# Mutating a minibinder against 2-amino-4-hydroxy-6-hydroxymethyldihydropteridine diphosphokinase

The target is 2-amino-4-hydroxy-6-hydroxymethyldihydropteridine diphosphokinase from Gammaproteobacteria.

Target sequence: MPRVYIGIGSNIDRENSIRGAVRELTAHYGQLTLSPVYESKALGFEGENFYNLVTGFDSAEPIEQITETLSRIESRLGRVRQENRFSARTLDLDLLLYGDLVQHDDKVNLPHPDIRRYAFVLSPLADIAPDLRHPETGLACAKMWQQFEMGKQEMWKTNFDPRT

Starting binder sequence: QDEIYEQTRANKSKLSMVQRRILNHLSAAYLRYEATDDEDEREAARKEMREYLAALKRQGVSPEIRRISRPARAAAR

Predicted complex (target, then binder):
């Protein structure tokens, strides 16, 4: 059964968005391994700081089904739910790894390239899977984090617990 | 000029997480633009949409934009 890793991020109503995502993923996939939640400055645009974490779980679901489930959760939690007021949330759920699969085509892009690009992906992944070897670099995630150059990326751990 | 921005059929598997985040914020600004009859709020949302579109262009992403006539607004939705 493949070990699946998902990146979770939000910067608008971020605590509720992430709590909801964890609840929905738990309901669908069962027990989740959760990283610490990190806070980071938005990259590429002006925006509020993000919360990010990584979750891991075992699943035999095909990638297409996992991707569809993630999209459904993003849509459900990002929609305005108030009858007389509009409230927008952001929720980003990204498939990072599906076992040791390497596949880069129009439909699938795994391992996710951003594992090697962004601290807000790699750091929480290394927290929960330090000995996992990235199938393309051949390095353990902890080693990849040791070698990671932050550049202008700004990030720190938080005390936010998404299970509460 | 009221261009209503709509999230396009960009292939999510090819977008970076930063690019997806900018698209999600563009979508959120569009929802705020749609939700209000207050001209100041509409102009603020429109300004945000322009900023997010510029950010996408800096990332090398050109989302499909369809010009859509603005629908008549129902009171307080």
């Amino acid at each position: 059964m493949p070990r699946v890793y998902i990146g979770i991020g939000s910067n608008i109503d971020r605590e509720n968005s992430i709590r909801g995502a964890v609840r929905e993923l738990t309901a669908h996939y069962g027990q989740l391994t959760l990283s610490p939640v990190y806070e980071s400055k938005a990259l590429g645009f002006e925006g509020e700081n993000f919360y990010n974490l990584v979750t891991g779980f075992d699943s035999a679901e095909p990638i297409e089904q996992i991707t569809e489930t993630l999209s459904r959760i993003e849509s459900r939690l990002g929609r305005v739910r108030q009858e007389n007021r509009f409230s927008a949330r952001t929720l980003d759920l990204d498939l990072l790894l599906y076992g040791d699969l390497v596949q880069h085509d129009d439909k699938v892009n795994l391992p996710h390239p951003d594992i090697r690009r962004y601290a807000f992906v790699l750091s929480p992944l290394a927290d929960i899977a330090p000995d996992l070897r990235h199938p393309e670099t051949g390095l353990a995630c902890a080693k990849m984090w040791q070698q990671f150059e932050m550049g202008k990326q700004e990030m720190w751990k938080t005390n936010f617990d998404p299970r509460t | 000029q009221d261009e209503i921005y709509e999230q396009t059929r960009a292939n999510k598997s090819k977008l970076s997480m930063v690019q997806r985040r900018i698209l999600n914020h563009l979508s959120a600004a569009y929802l705020r633009y749609e939700a209000t009859d207050d001209e100041d709020e509409r102009e603020a949302a429109r300004k945000e949409m322009r900023e997010y579109l510029a950010a996408l262009k800096r990332q090398g992403v050109s989302p499909e934009i369809r010009r859509i006539s603005r629908p008549a607004r129902a009171a307080a939705r």

All structures and outcomes described here are computed predictions, and none has been measured.

## Round 1: V18M and A55Q

The binder's Val18, in helix 2, rests against target Leu43 and Tyr118, while Ala55, in helix 3, grazes target Gly44 and Phe45. Enlarging both is predicted to impair binding relative to the parent, the best design so far. The variant has no reliable pose. Crowding near the target's Leu43–Phe45 loop is plausible, but neither mutation can be blamed alone.

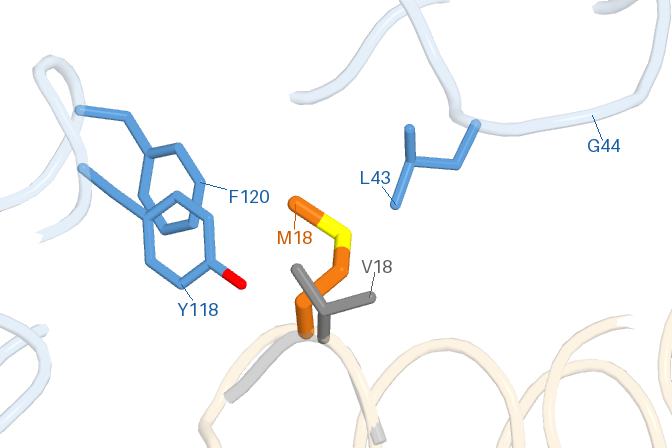
V18M, with the old side chain in gray, the new one in orange, and target Leu43, Gly44, Tyr118 and Phe120 in blue. Here and below, any dashes link polar atoms that lie close in one sampled model; the description keeps to bonds found in a majority of the models.

## Round 2: Q1R and S13L

The binder's terminal Gln1 has no stable target contact. Ser13, in helix 1, hydrogen-bonds to the backbone of target Asp106 and, through its own backbone, to target Asn109. The double mutant ranks higher and becomes the parent.

Arg1 stays free, while Leu13 keeps the Asn109 bond and lies against target Lys107 and Val108. Binder Lys12 gains a hydrogen bond to the target's Leu93 backbone, although salt bridges to target Asp106 and Glu74 disappear. Leucine's nonpolar packing may explain the gain, but it is not tested alone.

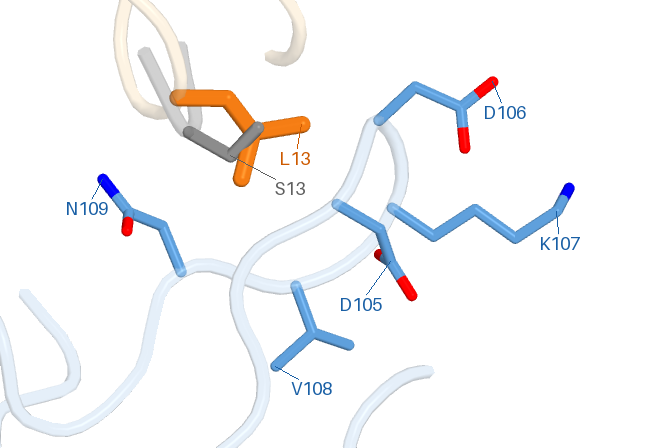
S13L beside target residues Asp105 through Asn109.

## Round 3: E3P, A10R, S16T and S69T

Of these binder residues, only Ser16, in the loop before helix 2, steadily engages the target, touching and hydrogen-bonding to Tyr118. Predicted affinity is higher, and all four mutations are carried forward.

Thr16 preserves the hydrogen bond and also reaches target Arg117. Elsewhere, binder Lys12 adds a salt bridge to target Asp94, and binder Tyr5 moves onto target Arg89. Threonine's extra methyl group may improve the fit, though the other mutations could act indirectly.

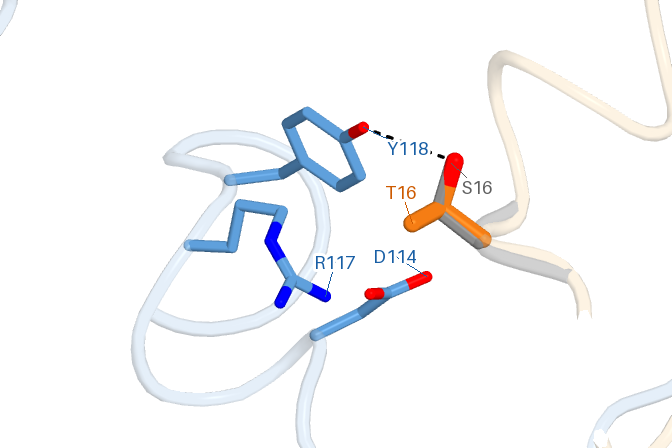
S16T with target Asp114, Arg117 and Tyr118.

## Round 4: M17R

Binder Met17, in helix 2, nestles among target Asp94, His112, Asp114, Phe120 and Val121, with a backbone hydrogen bond to Asp114. The arginine variant scores below the parent. Arg17 forms salt bridges with Asp94 and Asp114 but gives up His112, Val121 and the backbone bond. Charge pairing apparently does not repay the loss of methionine's snug, nonpolar fit.

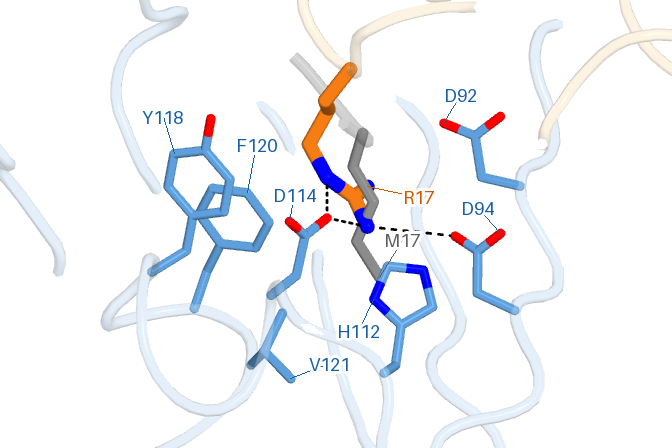
M17R among target Asp92, Asp94, His112, Asp114, Tyr118, Phe120 and Val121.

## Round 5: D2Q

Near the binder's N-terminus, Asp2 only brushes target Arg79. Its replacement by glutamine underperforms in silico. Gln2 finds no lasting partner, binder Tyr5 leaves target Arg89, and binder Lys12 loses target Asp94. A negative charge may help position helix 1, but so faint a contact is a weak explanation.

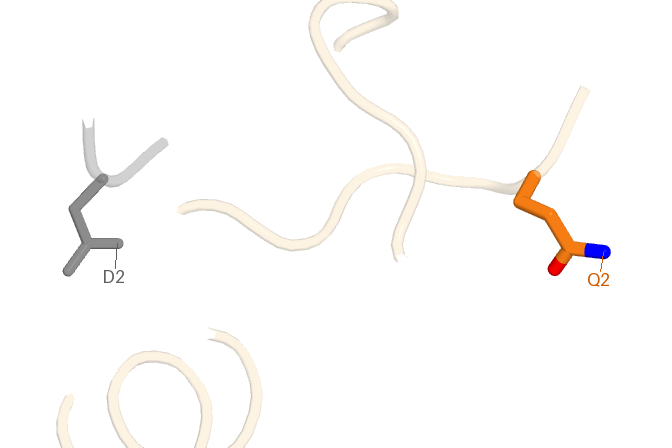
D2Q, with the old binder laid onto the new pose and no target residue near enough to draw.

## Round 6: K12H, L13V, R20Y and S27Q

In binder helix 1, Lys12 pairs with target Glu74 and Asp94, and Leu13 contacts target Lys107 and Asn109. In helix 2, Arg20 pairs with target Asp92 and Asp94, and Ser27 skims target Arg79. Predicted affinity is far lower, and the variant cannot be placed with confidence. Removing positive charge opposite an acidic patch is the likeliest cause, though the individual effects are unresolved.

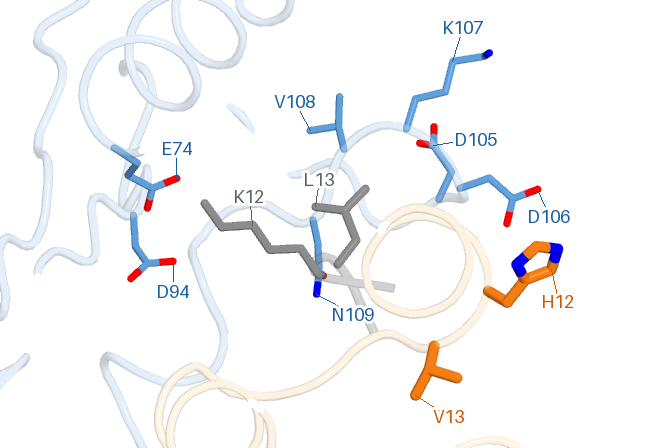
K12H and L13V, laid onto the earlier design's pose, with target Glu74, Asp94 and Asp105 through Asn109.

## Round 7: D2F, Y5M, R21F and R58K

Binder Arg21, in helix 2, lies against target Phe45, Phe50 and Phe120 and hydrogen-bonds to Asn52. Binder Tyr5 engages target Arg89, while Asp2 and Arg58 are peripheral. The combination ranks far lower than the parent.

Phe21 still meets the aromatic cluster but lacks the Asn52 bond, and the other new residues hold no steady contacts. Arginine may suit this site because it offers both hydrogen bonding and a cation for the rings, though the accompanying mutations could share the blame.

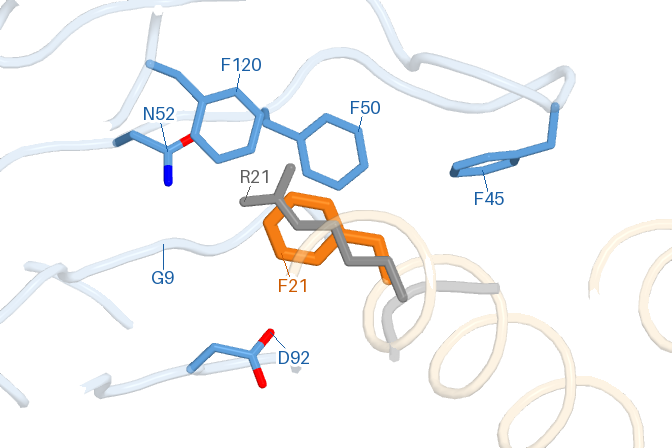
R21F with target Gly9, Phe45, Phe50, Asn52, Asp92 and Phe120.

## Round 8: M17S

Binder Met17, which reaches target Asp94, His112, Asp114, Phe120 and Val121, is shortened to serine. The mutation is predicted to impair binding. Ser17 keeps the backbone bond to Asp114 and also bonds to it through its hydroxyl, but no longer touches Asp94, His112 or Val121. Together with M17R, this suggests that filling the pocket matters more than adding polar contacts.

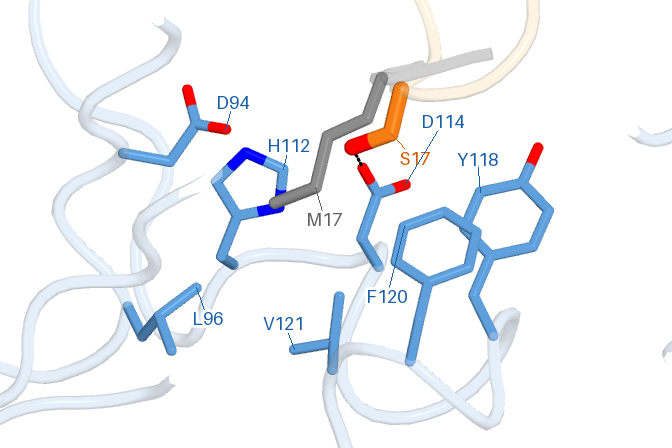
M17S amid target Asp94, Leu96, His112, Asp114, Tyr118, Phe120 and Val121.

## Round 9: L31Q

Farther along binder helix 2, Leu31 leans on target Phe86. With glutamine here, predicted affinity is lower. Gln31 leaves the ring and makes only glancing contact with target Arg79 and Arg81. Lost nonpolar character is a plausible cause, whether it matters at Phe86 or within the binder itself.

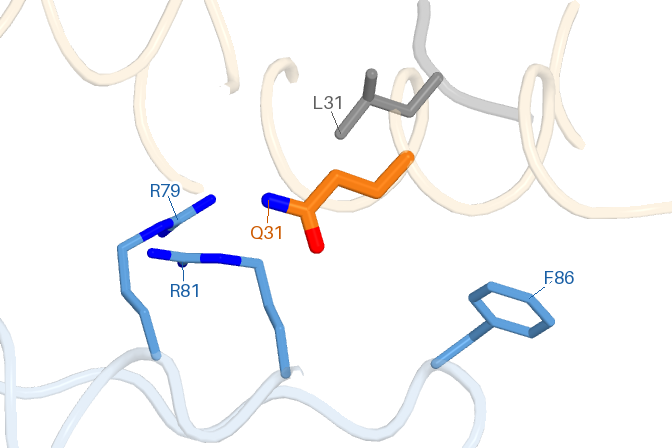
L31Q near target Arg79, Arg81 and Phe86.

## Round 10: Y5K and Y52K

The binder's Tyr5, in helix 1, touches and hydrogen-bonds to target Arg89, and its Tyr52, in helix 3, grazes target Phe45 and Glu46. The lysine pair scores below the parent. Lys52 settles against Phe45, but Lys5 has no stable partner. A cation may be a poor neighbor for Arg89, although either mutation could be responsible.

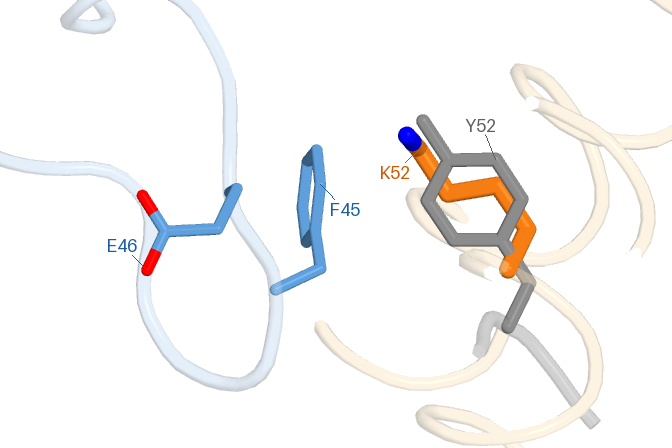
Y52K beside target Phe45 and Glu46.

## Round 11: R21Q, A28E, L31Q and A55V

Binder Arg21 occupies the target's aromatic cluster, Ala28 and Leu31 touch target Ser87 and Phe86 respectively, and Ala55 skims target Gly44 and Phe45. This variant underperforms in silico. Gln21 retains target Phe45 and Phe50 but loses Phe120 and Asn52. Glu28 shifts to target Ala88, Gln31 disengages, and Val55 remains marginal. Glutamine's shorter reach at position 21 may contribute, but L31Q is already unfavorable alone.

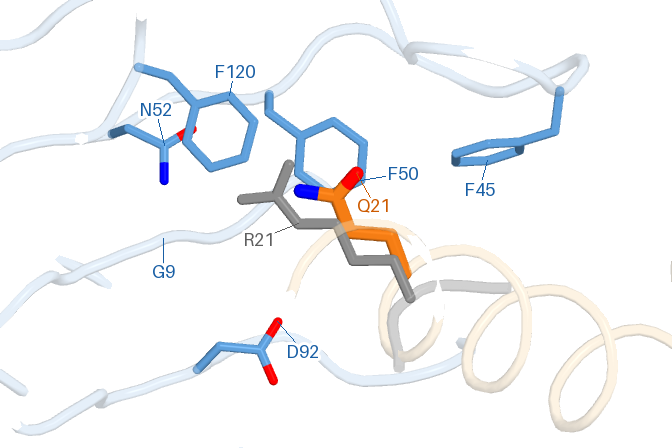
R21Q with target Gly9, Phe45, Phe50, Asn52, Asp92 and Phe120.

## Round 12: Y5G, L31F, E41D and Q59E

Binder Tyr5 and Leu31 contact target Arg89 and Phe86 respectively, while Glu41 and Gln59, in helix 3, sit at the interface's edge. Together the mutations rank lower. Phe31 maintains contact with Phe86, Gly5 and Asp41 make no steady contacts, and Glu59 just reaches target Gly44. Glycine removes the tyrosine's packing and may loosen helix 1, but its share is uncertain.

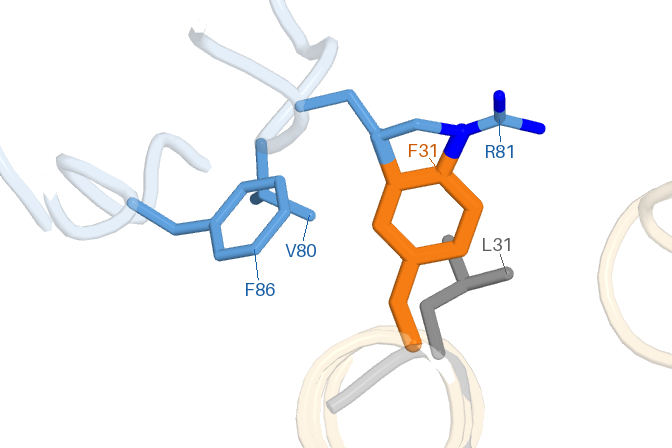
L31F, with the old binder laid onto the new pose, near target Val80, Arg81 and Phe86.

## Round 13: D2E, T16S, E41Q and Q59M

Binder Thr16 rests on target Arg117 and Tyr118, whereas the other three residues touch the target only lightly. The set is predicted to impair binding. The pose shifts, Ser16 keeps only the Tyr118 hydrogen bond, and the light contacts fade. This fits a packing role for threonine's methyl group, again without isolating it.

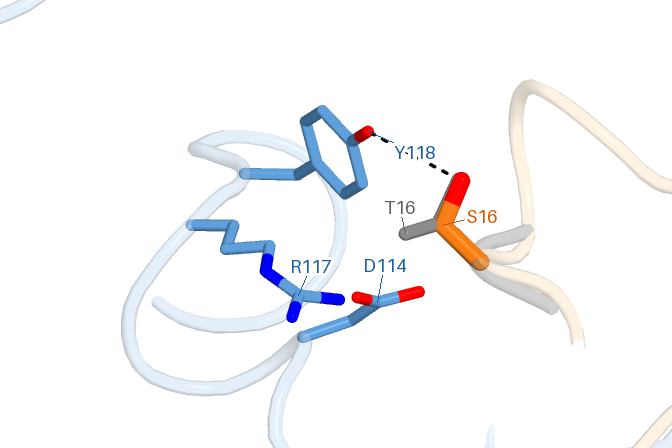
T16S with target Asp114, Arg117 and Tyr118.

## Round 14: K12Y

Binder Lys12 bridges target Glu74 and Asp94 and donates a hydrogen bond to the backbone of target Leu93. Tyrosine scores far below the parent. The binder shifts, and Tyr12 holds no stable contact. A bulky, neutral ring presumably cannot replace a flexible cation between carboxylates, and here the loss traces to a single mutation.

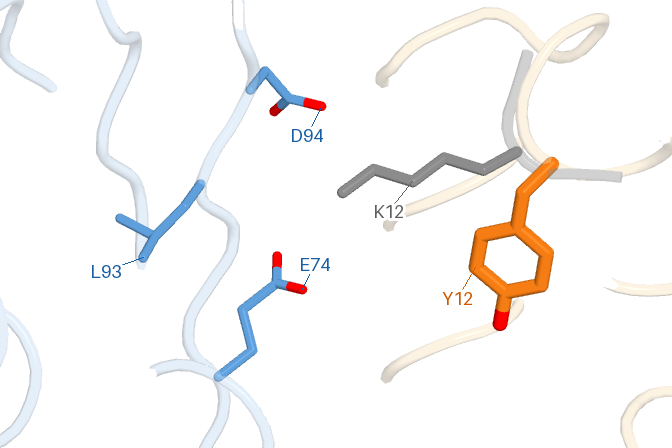
K12Y with target Glu74, Leu93 and Asp94.

## Round 15: I65L

Ile65, in binder helix 4, has no persistent contact with the target. The leucine variant outperforms the parent in silico and replaces it. Leu65 also stays off the interface, so contacts do not explain the gain, though leucine's greater helix propensity might. Binder Tyr5 loses its hydrogen bond to target Arg89, which suggests that bond is dispensable.

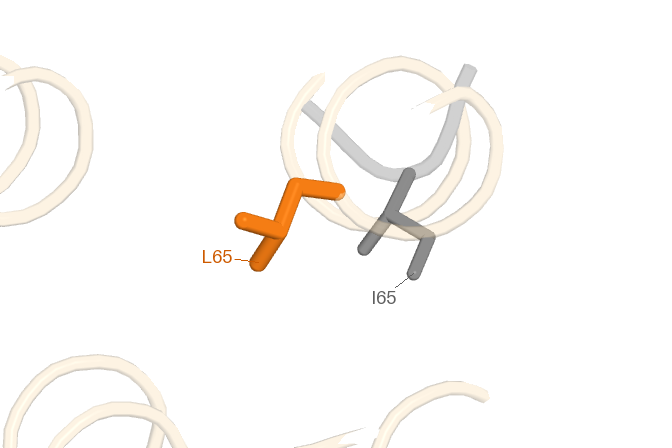
I65L, with no target residue close enough to draw.

## Round 16: I22F

In binder helix 2, Ile22 sits against target Phe45. Predicted affinity is far lower with phenylalanine. Phe22 still touches Phe45, but binder Arg21 no longer does, and binder Arg9 loses a hydrogen bond to target Ser71. The larger ring probably disturbs its neighbor's fit in the aromatic cluster.

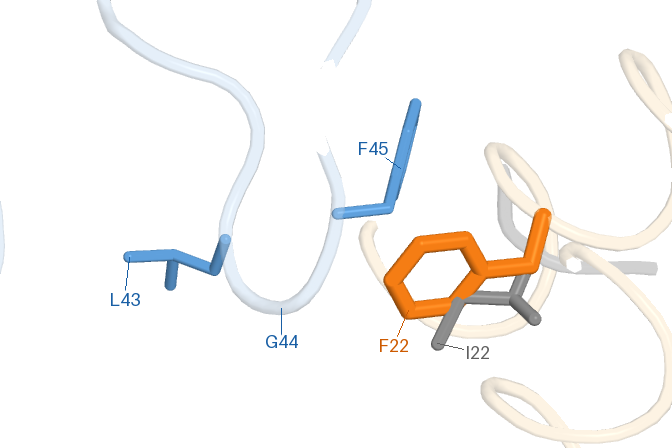
I22F beside target Leu43, Gly44 and Phe45.

## Round 17: R58W

Arg58, in binder helix 3, makes slight contact with target Gly44. The tryptophan variant ranks lower. Trp58 finds no steady partner and the remaining contacts are unchanged, so the interface offers little explanation.

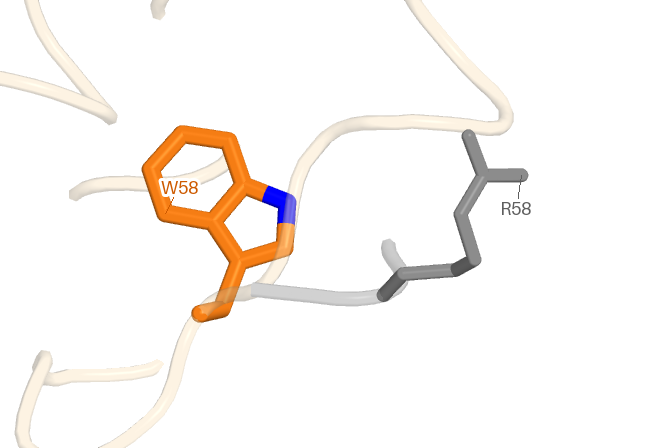
R58W, with the old binder laid onto the new pose and no target residue within drawing distance.

## Round 18: K12R, N24Y, A28T and L31V

Binder Lys12 engages target Glu74, Asp94 and Leu93, and Asn24, in helix 2, brushes target Thr90 and Asp92. In this parent, Ala28 and Leu31 have no stable target contacts. The variant scores about level with the parent, which is retained.

Arg12 reproduces lysine's interactions, Tyr24 meets target Arg89, Thr28 meets target Ser87, and Val31 remains free. Position 12 seems to accept either cation, although opposing effects could be cancelling.

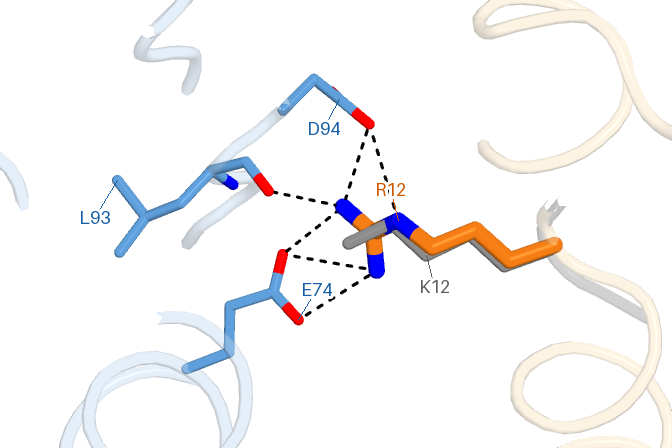
K12R with target Glu74, Leu93 and Asp94.

## The final design

The best design is that of round 15, carrying Q1R, E3P, A10R, S13L, S16T, I65L and S69T. It ranks far higher than the start, and its interface is predicted with confidence.

Final binder sequence: RDPIYEQTRRNKLKLTMVQRRILNHLSAAYLRYEATDDEDEREAARKEMREYLAALKRQGVSPELRRITRPARAAAR

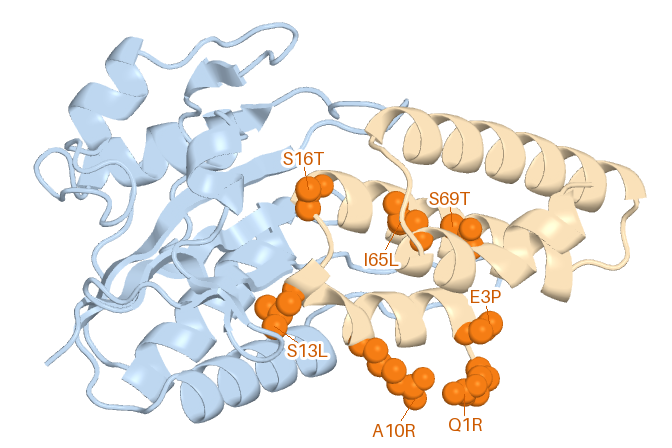
The final complex, with the target in pale blue, the binder in pale orange, and side chains that differ from the start as orange spheres.

## What this target wants from a binder

The predictions favor positive charge opposite the target's Glu74, Asp92 and Asp94. Binder Lys12 and Arg20 supply it, and arginine appears acceptable at position 12. Nearby acids do not always call for a cation, however: at binder position 17, methionine is preferred to both arginine and serine, probably because it fits against target His112, Phe120 and Val121.

At the target's aromatic cluster, the favored binder residues are Arg21, which also bonds to target Asn52, and the compact, nonpolar Val18 and Ile22. Binder His25 and Ala55 complete the packing around target Phe45. Toward the edge, Arg9 hydrogen-bonds to target Ser71 and Ser75, Leu13 covers target Lys107, and Thr16 meets target Arg117 and Tyr118, although support for the last two comes from combined mutations.

The predictions argue most strongly against tyrosine at binder position 12 and phenylalanine at 22, and against combinations that put aromatic rings in place of Arg20 or Arg21. Positions with little or no target contact also need care, since the binder ranks higher with Asp2, Leu31, Arg58 and Leu65 than with the alternatives compared singly.